The target was a VOC domain-containing protein from Desulfarculaceae: MGNPFRWVELNTDDLDGAKEFYSEIFDWKMKSFEESSIPYYFINTGGDAEGGMMAKTNPHTPTAWTPFVEVKELSSVCDKVERLGGTILKHKTSVPGMGWFAVIKDPQGALFGLWQPRRD

The starting nanobody, numbered sequentially along its chain, was: QVQLQESGGGLVQPGGSLRLSCAASGSISRFVLMGWYRQPPGKQREWVATIWSDGDIEYADSVKGRFAISRDNAKNTVYLQMNDLKPEDTAVYYCNAKGPFRRSWGQGTQVTVSS

Backbone model:
């Protein structure tokens, strides 16, 4: 079994502007995620959601869409990332009750997210 | 990890009704959406209906007015009431649930509409 893409997130310093821009060019409807401690929208693409958009929590975070891929063991993948010339931007971070994530740059500078779901 | 189990499928005559249930092994309040898809014989899976965590509901045009999705958070169950069934509604019906980085699919339940 491969490592599937699970989610795509936009990080932006102008969330309202992004919401307006993408809603104009696509048939996307934004759904607030009230459980989030920061402003976050799920993107309704017609009965479904594959991603969201959120305000930056750090001004040095790039304004970009970040794809997330599921991994079985986040720490071992992060070790491989560093061995192969990548950079860990956000180290393994717990999302209580759900899993762990990390954010990396590949050796060419592209952002990529890694997600390890909690196994019950 | 939340498991989903569909039930309520079967054989029904055209014009009949069925109620599908999707029981979750855990709380459904963590999901941003729950919904139903179906796979007709020899075709790709297609979207049927979605209920969002805020209560908003969406239907595919082909079922609008005949199907009704609902949920019971206390029972961690989502329902699909199917009325005025037609032969083209024959399919395996799948329940799904999604949240941030989370998705679950049930194994499916067969609905056959035949005279």
């Amino acid at each position: 079994m491969g490592n599937p893409f699970r989610w795509v997130e936009l990080n932006t310093d102008d969330l309202d502007g992004a919401k307006e821009f993408y809603s104009e060019i696509f048939d996307w409807k934004m759904k607030s995620f009230e459980e989030s401690s920061i402003p976050y929208y799920f993107i309704n693409t017609g009965g479904d959601a594959e991603g969201g958009m959120m305000a930056k929590t750090n001004p040095h975070t790039p304004t970009a869409w970040t794809p997330f891929v599921e991994v079985k063991e986040l720490s071992s993948v992060c070790d491989k990332v560093e061995r192969l010339g990548g950079t860990i931007l956000k180290h393994k971070t717990s999302v209580p009750g759900m899993g762990w994530f990390a954010v990396i740059k590949d050796p060419q500078g592209a952002l990529f997210g890694l997600w390890q779901p909690r196994r019950d | 990890q939340v498991q989903l189990q569909e039930s309520g499928g079967g054989l029904v005559q055209p014009g009949g009704s069925l109620r599908l249930s999707c029981a979750a092994s855990g709380s459904i309040s963590r999901f941003v959406l729950m919904g139903w898809y179906r796979q007709p014989p020899g075709k790709q899976r297609e979207w049927v209906a979605t209920i969002w965590s805020d209560g908003d509901i969406e239907y595919a045009d082909s079922v609008k007015g005949r199907f009704a999705i609902s949920r019971d958070n206390a029972k961690n169950t989502v329902y699909l009431q199917m009325n005025d069934l037609k032969p083209e509604d024959t399919a395996v019906y799948y329940c799904n649930a999604k949240g941030p980085f989370r998705r679950s699919w049930g194994q499916g339940t067969q609905v056959t509409v035949s005279s």

All structures and binding effects described here were computed, not measured.

The first variant combined L33H in CDR1 with W52L in CDR2. Binder Leu33 had rested on target Asp48, while Trp52 covered target Lys31, Asn44 and Gly47 through Ala49. The result was a far poorer predicted binder, with no reliable placement on the target. Losing the broad indole surface was a plausible cause, though the histidine may have contributed.

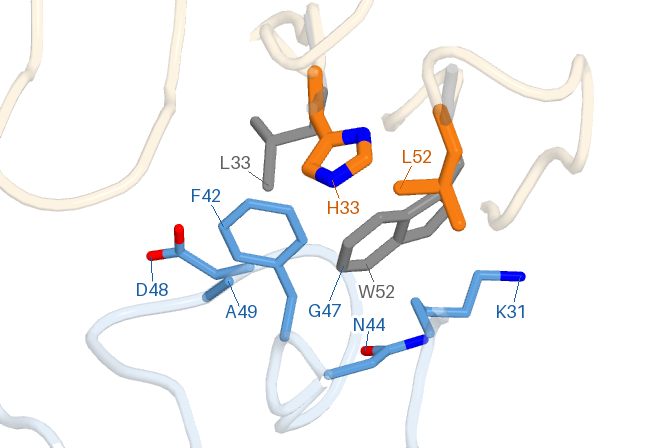
W52L and L33H overlaid on the earlier pose near target Lys31, Asn44 and Asp48, with old side chains gray, new ones orange and target residues blue. Dashes in these pictures mark polar contacts in a single prediction; a bond that most other predictions lack is treated as absent in the text.

In CDR3, G99E replaced a glycine that grazed target Trp7. R103K replaced an arginine that paired with target Glu50 and hydrogen-bonded to the backbone of target Arg6, close to its like charge. Predicted binding was about unchanged, and neither substitution was kept. Lys103 paired with target Asp48 instead, while Glu99 only brushed target Phe42 and Met98. One salt bridge apparently stood in for another.

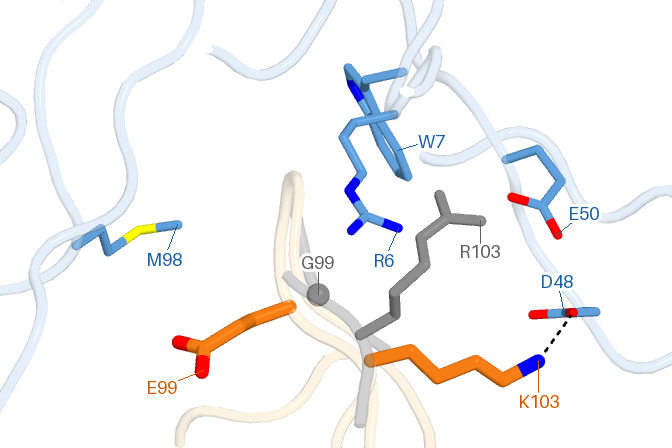
R103K and G99E beside target Arg6, Trp7, Asp48, Glu50 and Met98.

L33R and R103F changed the leucine on target Asp48 and the arginine paired with target Glu50. Together they were expected to hurt. Arg33 formed a salt bridge with target Asp48 and a hydrogen bond to the Gly47 backbone, and Phe103 lay against target Arg6 and Trp7. These gains seemingly did not repay the lost CDR3 charge pair.

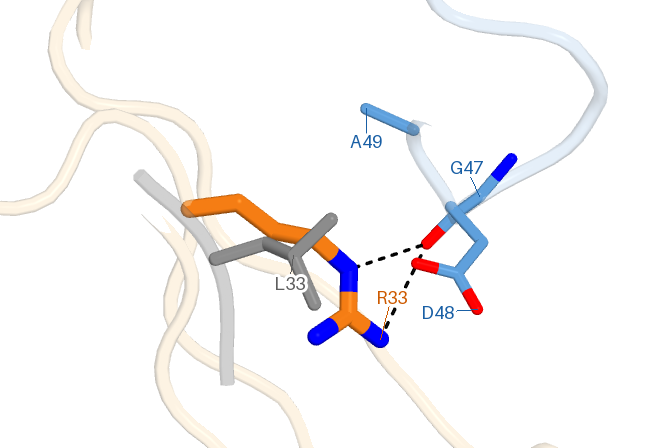
L33R beside target Gly47, Asp48 and Ala49.

W52L was next paired with K98S. Binder Trp52 had spanned target Lys31 and the Gly47 loop, and Lys98 had bridged target Asp48 and Glu50 while bonding to the Ala49 backbone. This variant was a much poorer predicted binder. No dependable complex emerged, perhaps because both substitutions withdrew support from the same target loop.

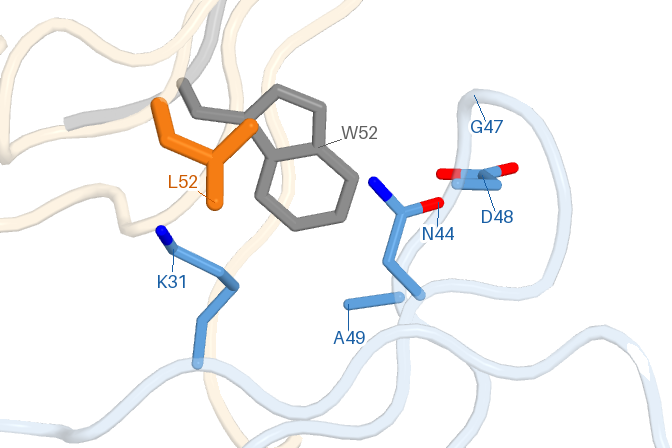
W52L with target Lys31, Asn44 and Gly47 through Ala49.

S29K altered a serine at the fringe of target Glu35, and L33W enlarged the leucine on target Asp48. The pair made a poorer predicted binder. Lys29 still hardly reached Glu35. Trp33 packed against Asp48 and hydrogen-bonded to it, but binder Glu58 lost its bond to the target Gly47 backbone, suggesting that the bulky ring disturbed the fit nearby.

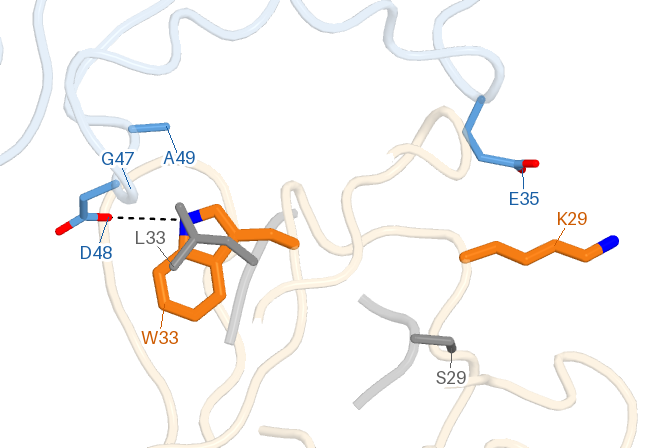
L33W and S29K near target Glu35, Gly47 and Asp48.

W52Y and F101A reduced two binder aromatics: Trp52, over target Lys31 and the Gly47 loop, and Phe101, among target Trp7, Phe68 and Trp115. The combination was expected to hurt. In a shifted pose, Tyr52 touched target Lys29 and Lys31 and bonded to Asn44 but left the loop, while Ala101 no longer reached target Phe68. Either loss of packing could have been responsible.

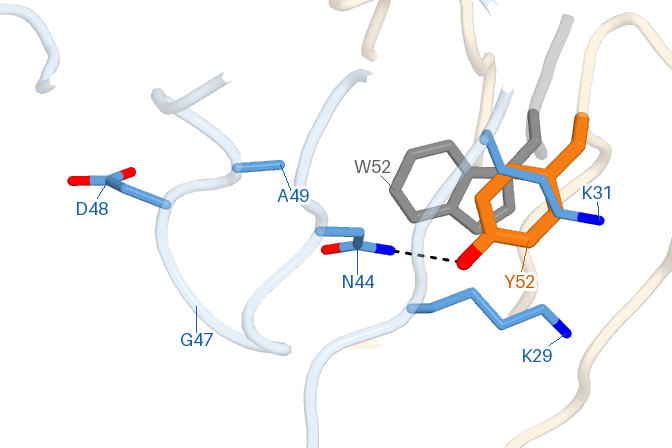
W52Y among target Lys29, Lys31, Asn44 and Gly47.

V32A trimmed a valine lying on target Phe42, and K98R exchanged the lysine between target Asp48 and Glu50. This variant was a better predicted binder and became the current lead. Ala32 touched both target Phe33 and Phe42. Arg98 kept the Glu50 bridge and bonded to the target Gly47 backbone, while binder Leu33 moved onto target Phe42 and Asn44. Arginine's broad, hydrogen-bonding guanidinium group may have suited the acidic loop, but its effect was not separated from the alanine's.

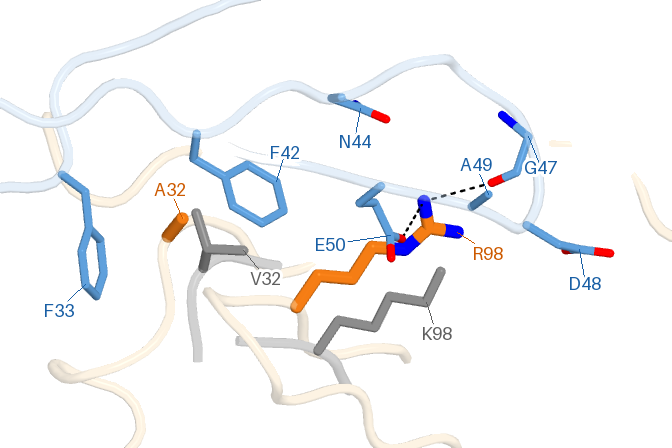
K98R and V32A with target Phe33, Phe42, Gly47 and Glu50.

On this new lead, L33I changed the leucine against target Phe42 and Asn44, and R103I removed an arginine engaging target Asp48 and Glu50. A far poorer predicted binder resulted. Ile33 retained only Phe42, and Ile103 scarcely met target Arg6. Leaving the acidic loop with one less cationic partner was a likely cost.

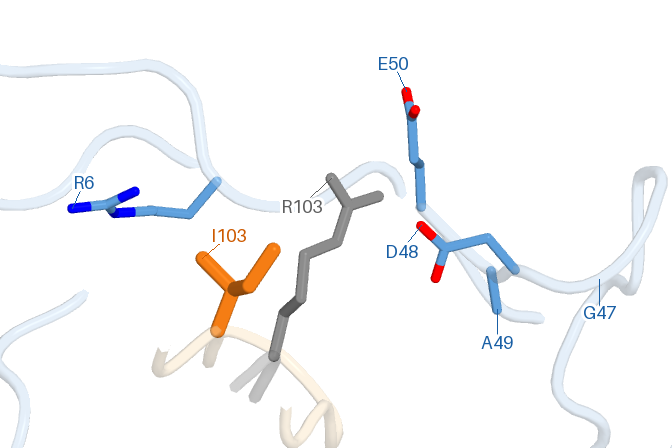
R103I near target Arg6, Asp48 and Glu50.

A32L enlarged the alanine on target Phe33 and Phe42, while R98S shortened the arginine holding target Gly47 and Glu50. These substitutions were expected to hurt greatly. The nanobody could not be positioned with confidence, as had happened with the earlier Ser98 variant. Serine probably lacked the necessary reach and charge, and leucine may have added crowding.

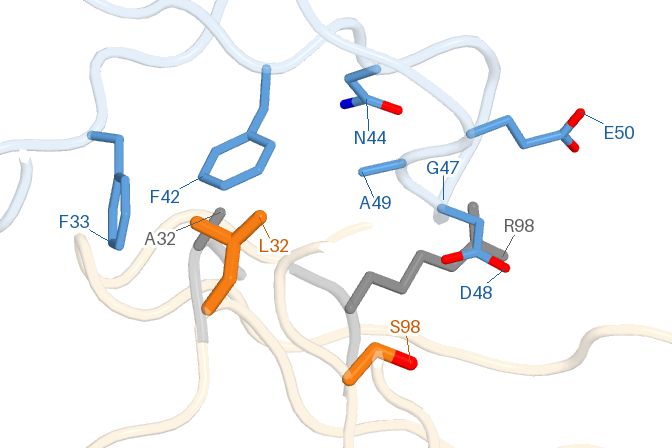
R98S and A32L with target Phe33, Phe42, Gly47 and Glu50.

R30K and F31Y modified two CDR1 residues that skimmed target Phe33, with Arg30 also near target Glu35 and Pro96. Predicted binding stayed about level, and the current lead was retained. Lys30 settled against target Glu35, while Tyr31 remained marginal. Conservative changes at this rim appeared to matter little.

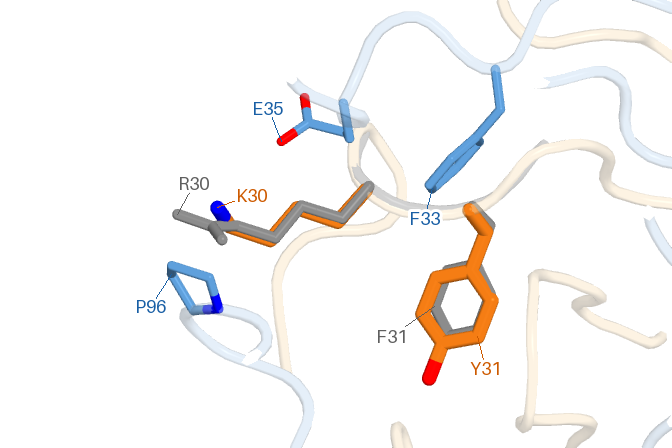
R30K and F31Y beside target Phe33, Glu35 and Pro96.

L33M replaced the leucine on target Phe42 and Asn44, and D56L replaced an aspartate paired with target Lys31. The variant was a poorer predicted binder. Met33 lay on target Asp48 as neighboring contacts rearranged. Leu56 still touched Lys31 but could not balance its charge, which may explain the decline.

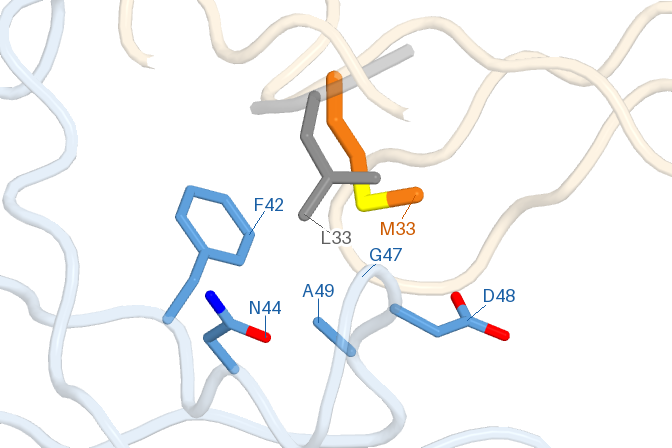
L33M among target Phe42, Asn44 and Asp48.

F31L changed a residue that only brushed target Phe33, and I57T changed a CDR2 residue with no persistent target contact. The pair was expected to help, and both joined V32A and K98R in the current lead. Leu31 stayed peripheral and Thr57 made no stable contact, yet the pose shifted. Binder Leu33 returned to target Asp48, framework Tyr37 hydrogen-bonded to that aspartate, and framework Trp47 met target Gly47. The substituted residues' own contacts did not explain the gain, so the effect was probably indirect.

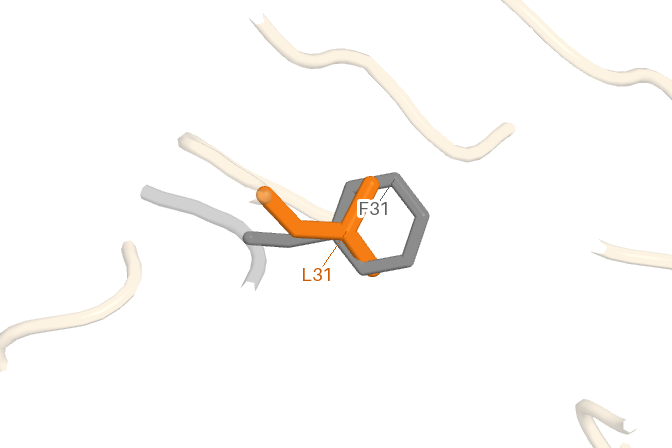
F31L, with no target residue close enough to be drawn.

R98N and R103Y replaced two arginines that now shared target Glu50. Arg98 also lay on target Trp7 and bonded to the Arg6 and Ala49 backbones, while Arg103 also paired with target Asp48. This was a much poorer predicted binder, for which no credible pose was found. Neutral side chains presumably could not sustain the charged network.

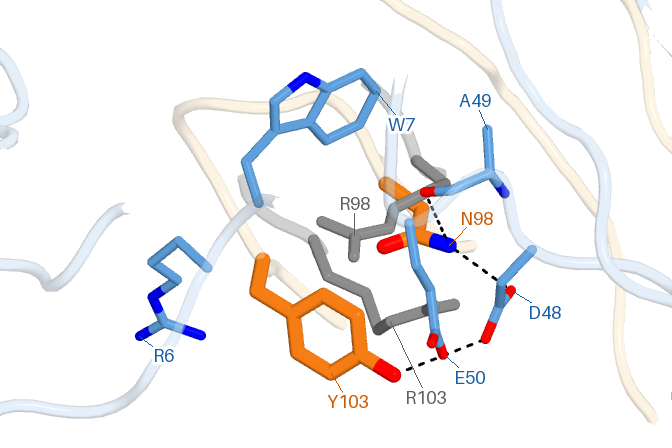
R98N and R103Y with target Arg6, Trp7, Asp48 and Glu50.

E58T shortened a glutamate bonded to target Asn44 and the Gly47 backbone, and R103K changed the arginine bridging target Asp48 and Glu50. The two were expected to hurt. Thr58 kept the backbone bond and touched target Gly46 but lost Asn44, and Lys103 held only Asp48. Since R103K had been tolerated earlier, E58T was the likelier cause, although that comparison involved a different background.

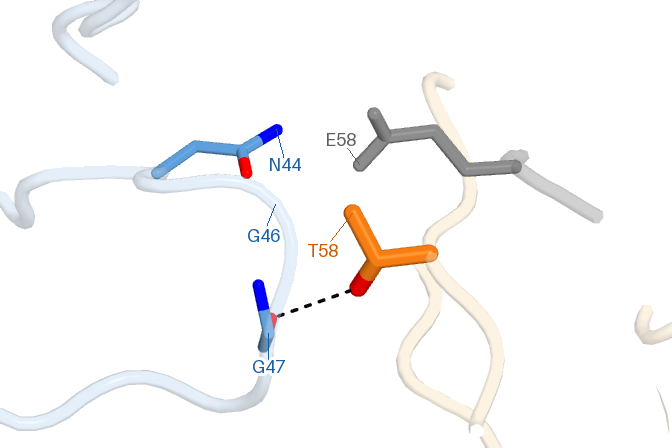
E58T beside target Asn44, Gly46 and Gly47.

T50V removed a hydroxyl bonded to the target Gly47 backbone, whereas F101Y added one to the ring among target Trp7, Phe68 and Trp115. The outcome was a far poorer predicted binder. Tyr101 preserved the aromatic contacts and bonded to target Glu9, but Val50 and binder Trp52 both lost target Gly47. A loosened grip on that loop, or the cost of burying the tyrosine hydroxyl, could account for it.

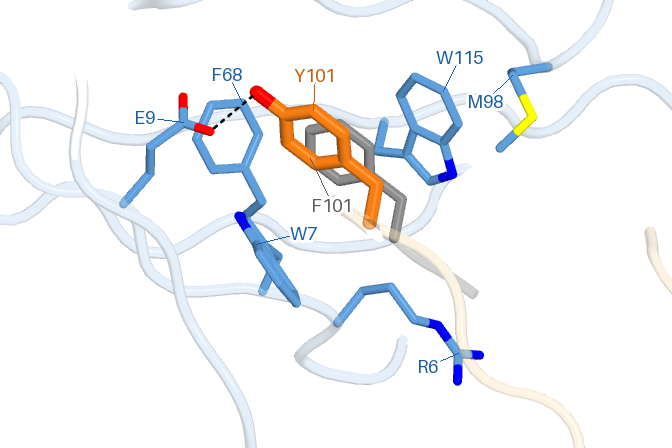
F101Y among target Trp7, Glu9, Phe68 and Trp115.

R30V and D56W exchanged an arginine resting on target Met98 and the aspartate paired with target Lys31. They were expected to hurt severely, and the binding geometry became uncertain. As with D56L, a hydrophobic residue had replaced a charge partner of Lys31, though the valine could also have played a part.

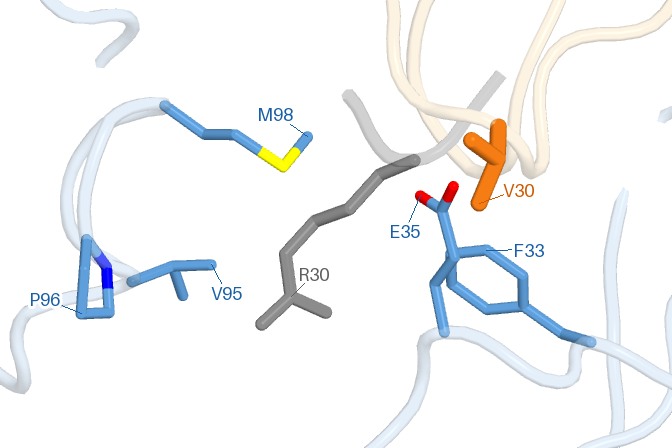
R30V overlaid on the earlier pose near target Phe33, Glu35, Pro96 and Met98.

A32P altered the alanine on target Phe42, and R98A truncated the arginine engaging target Arg6, Trp7, Ala49 and Glu50. The variant was a much poorer predicted binder. Pro32 still touched Phe42, but Ala98 had no lasting contact. This pointed toward the missing arginine, without excluding backbone strain from proline.

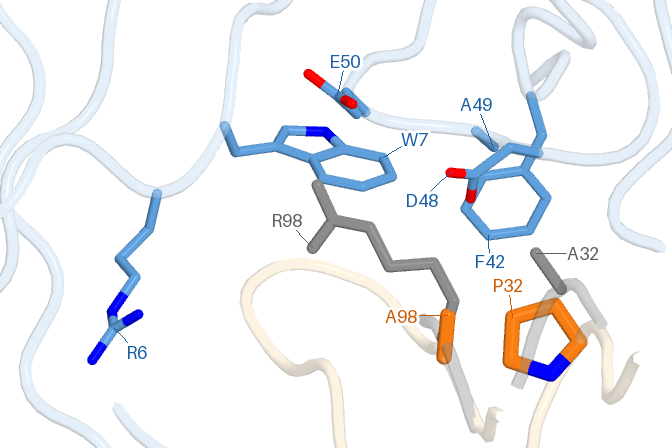
R98A and A32P with target Arg6, Trp7, Phe42 and Glu50.

L33F and W52F placed phenyl rings where leucine had met target Asp48 and tryptophan had covered target Lys31, Asn44 and the Gly47 loop. Together they were expected to hurt badly. No trustworthy pose remained, possibly because a larger residue at binder position 33 and a smaller one at 52 no longer matched the loop's shape.

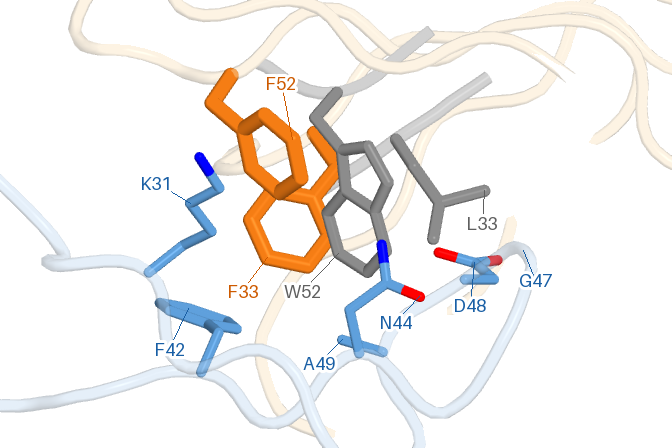
W52F and L33F near target Lys31, Asn44, Gly47 and Asp48.

The best design carried F31L, V32A, I57T and K98R. It was a far better predicted binder than the start, with a moderately confident modelled interface: QVQLQESGGGLVQPGGSLRLSCAASGSISRLALMGWYRQPPGKQREWVATIWSDGDTEYADSVKGRFAISRDNAKNTVYLQMNDLKPEDTAVYYCNARGPFRRSWGQGTQVTVSS

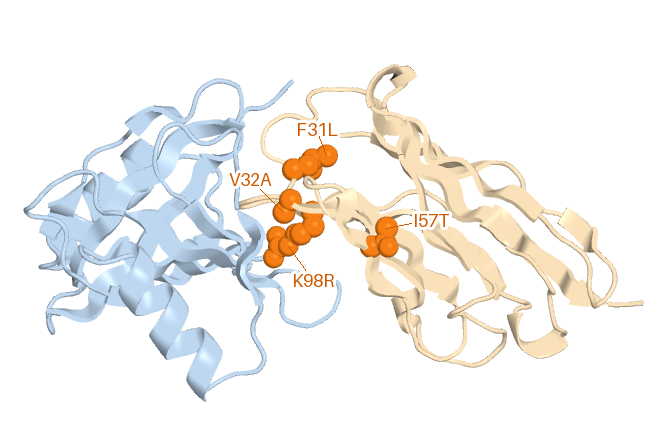
The final complex, with the target pale blue, the binder pale orange and side chains that differ from the start as orange spheres.

Overall, the predictions favored a binder that met the target's Gly47 to Glu50 loop with both charge and shape. That meant arginine at binder position 98, a cation at 103, leucine at 33 and the broad ring of Trp52, supported by hydrogen bonds from Tyr37, Thr50 and Glu58. Binder Asp54 and Asp56 complemented target Lys31. On the target's aromatic surface, a small residue at binder position 32 and Pro100 lay against Phe42, while binder Phe101 sat among target Trp7, Phe68 and Trp115.

The predictions disfavored variants that neutralized binder positions 56, 98 or 103, shrank Trp52, replaced Leu33 or Phe101, or gave up hydrogen bonds at 50 or 58. Because substitutions always came in pairs, each single-position preference remained an inference.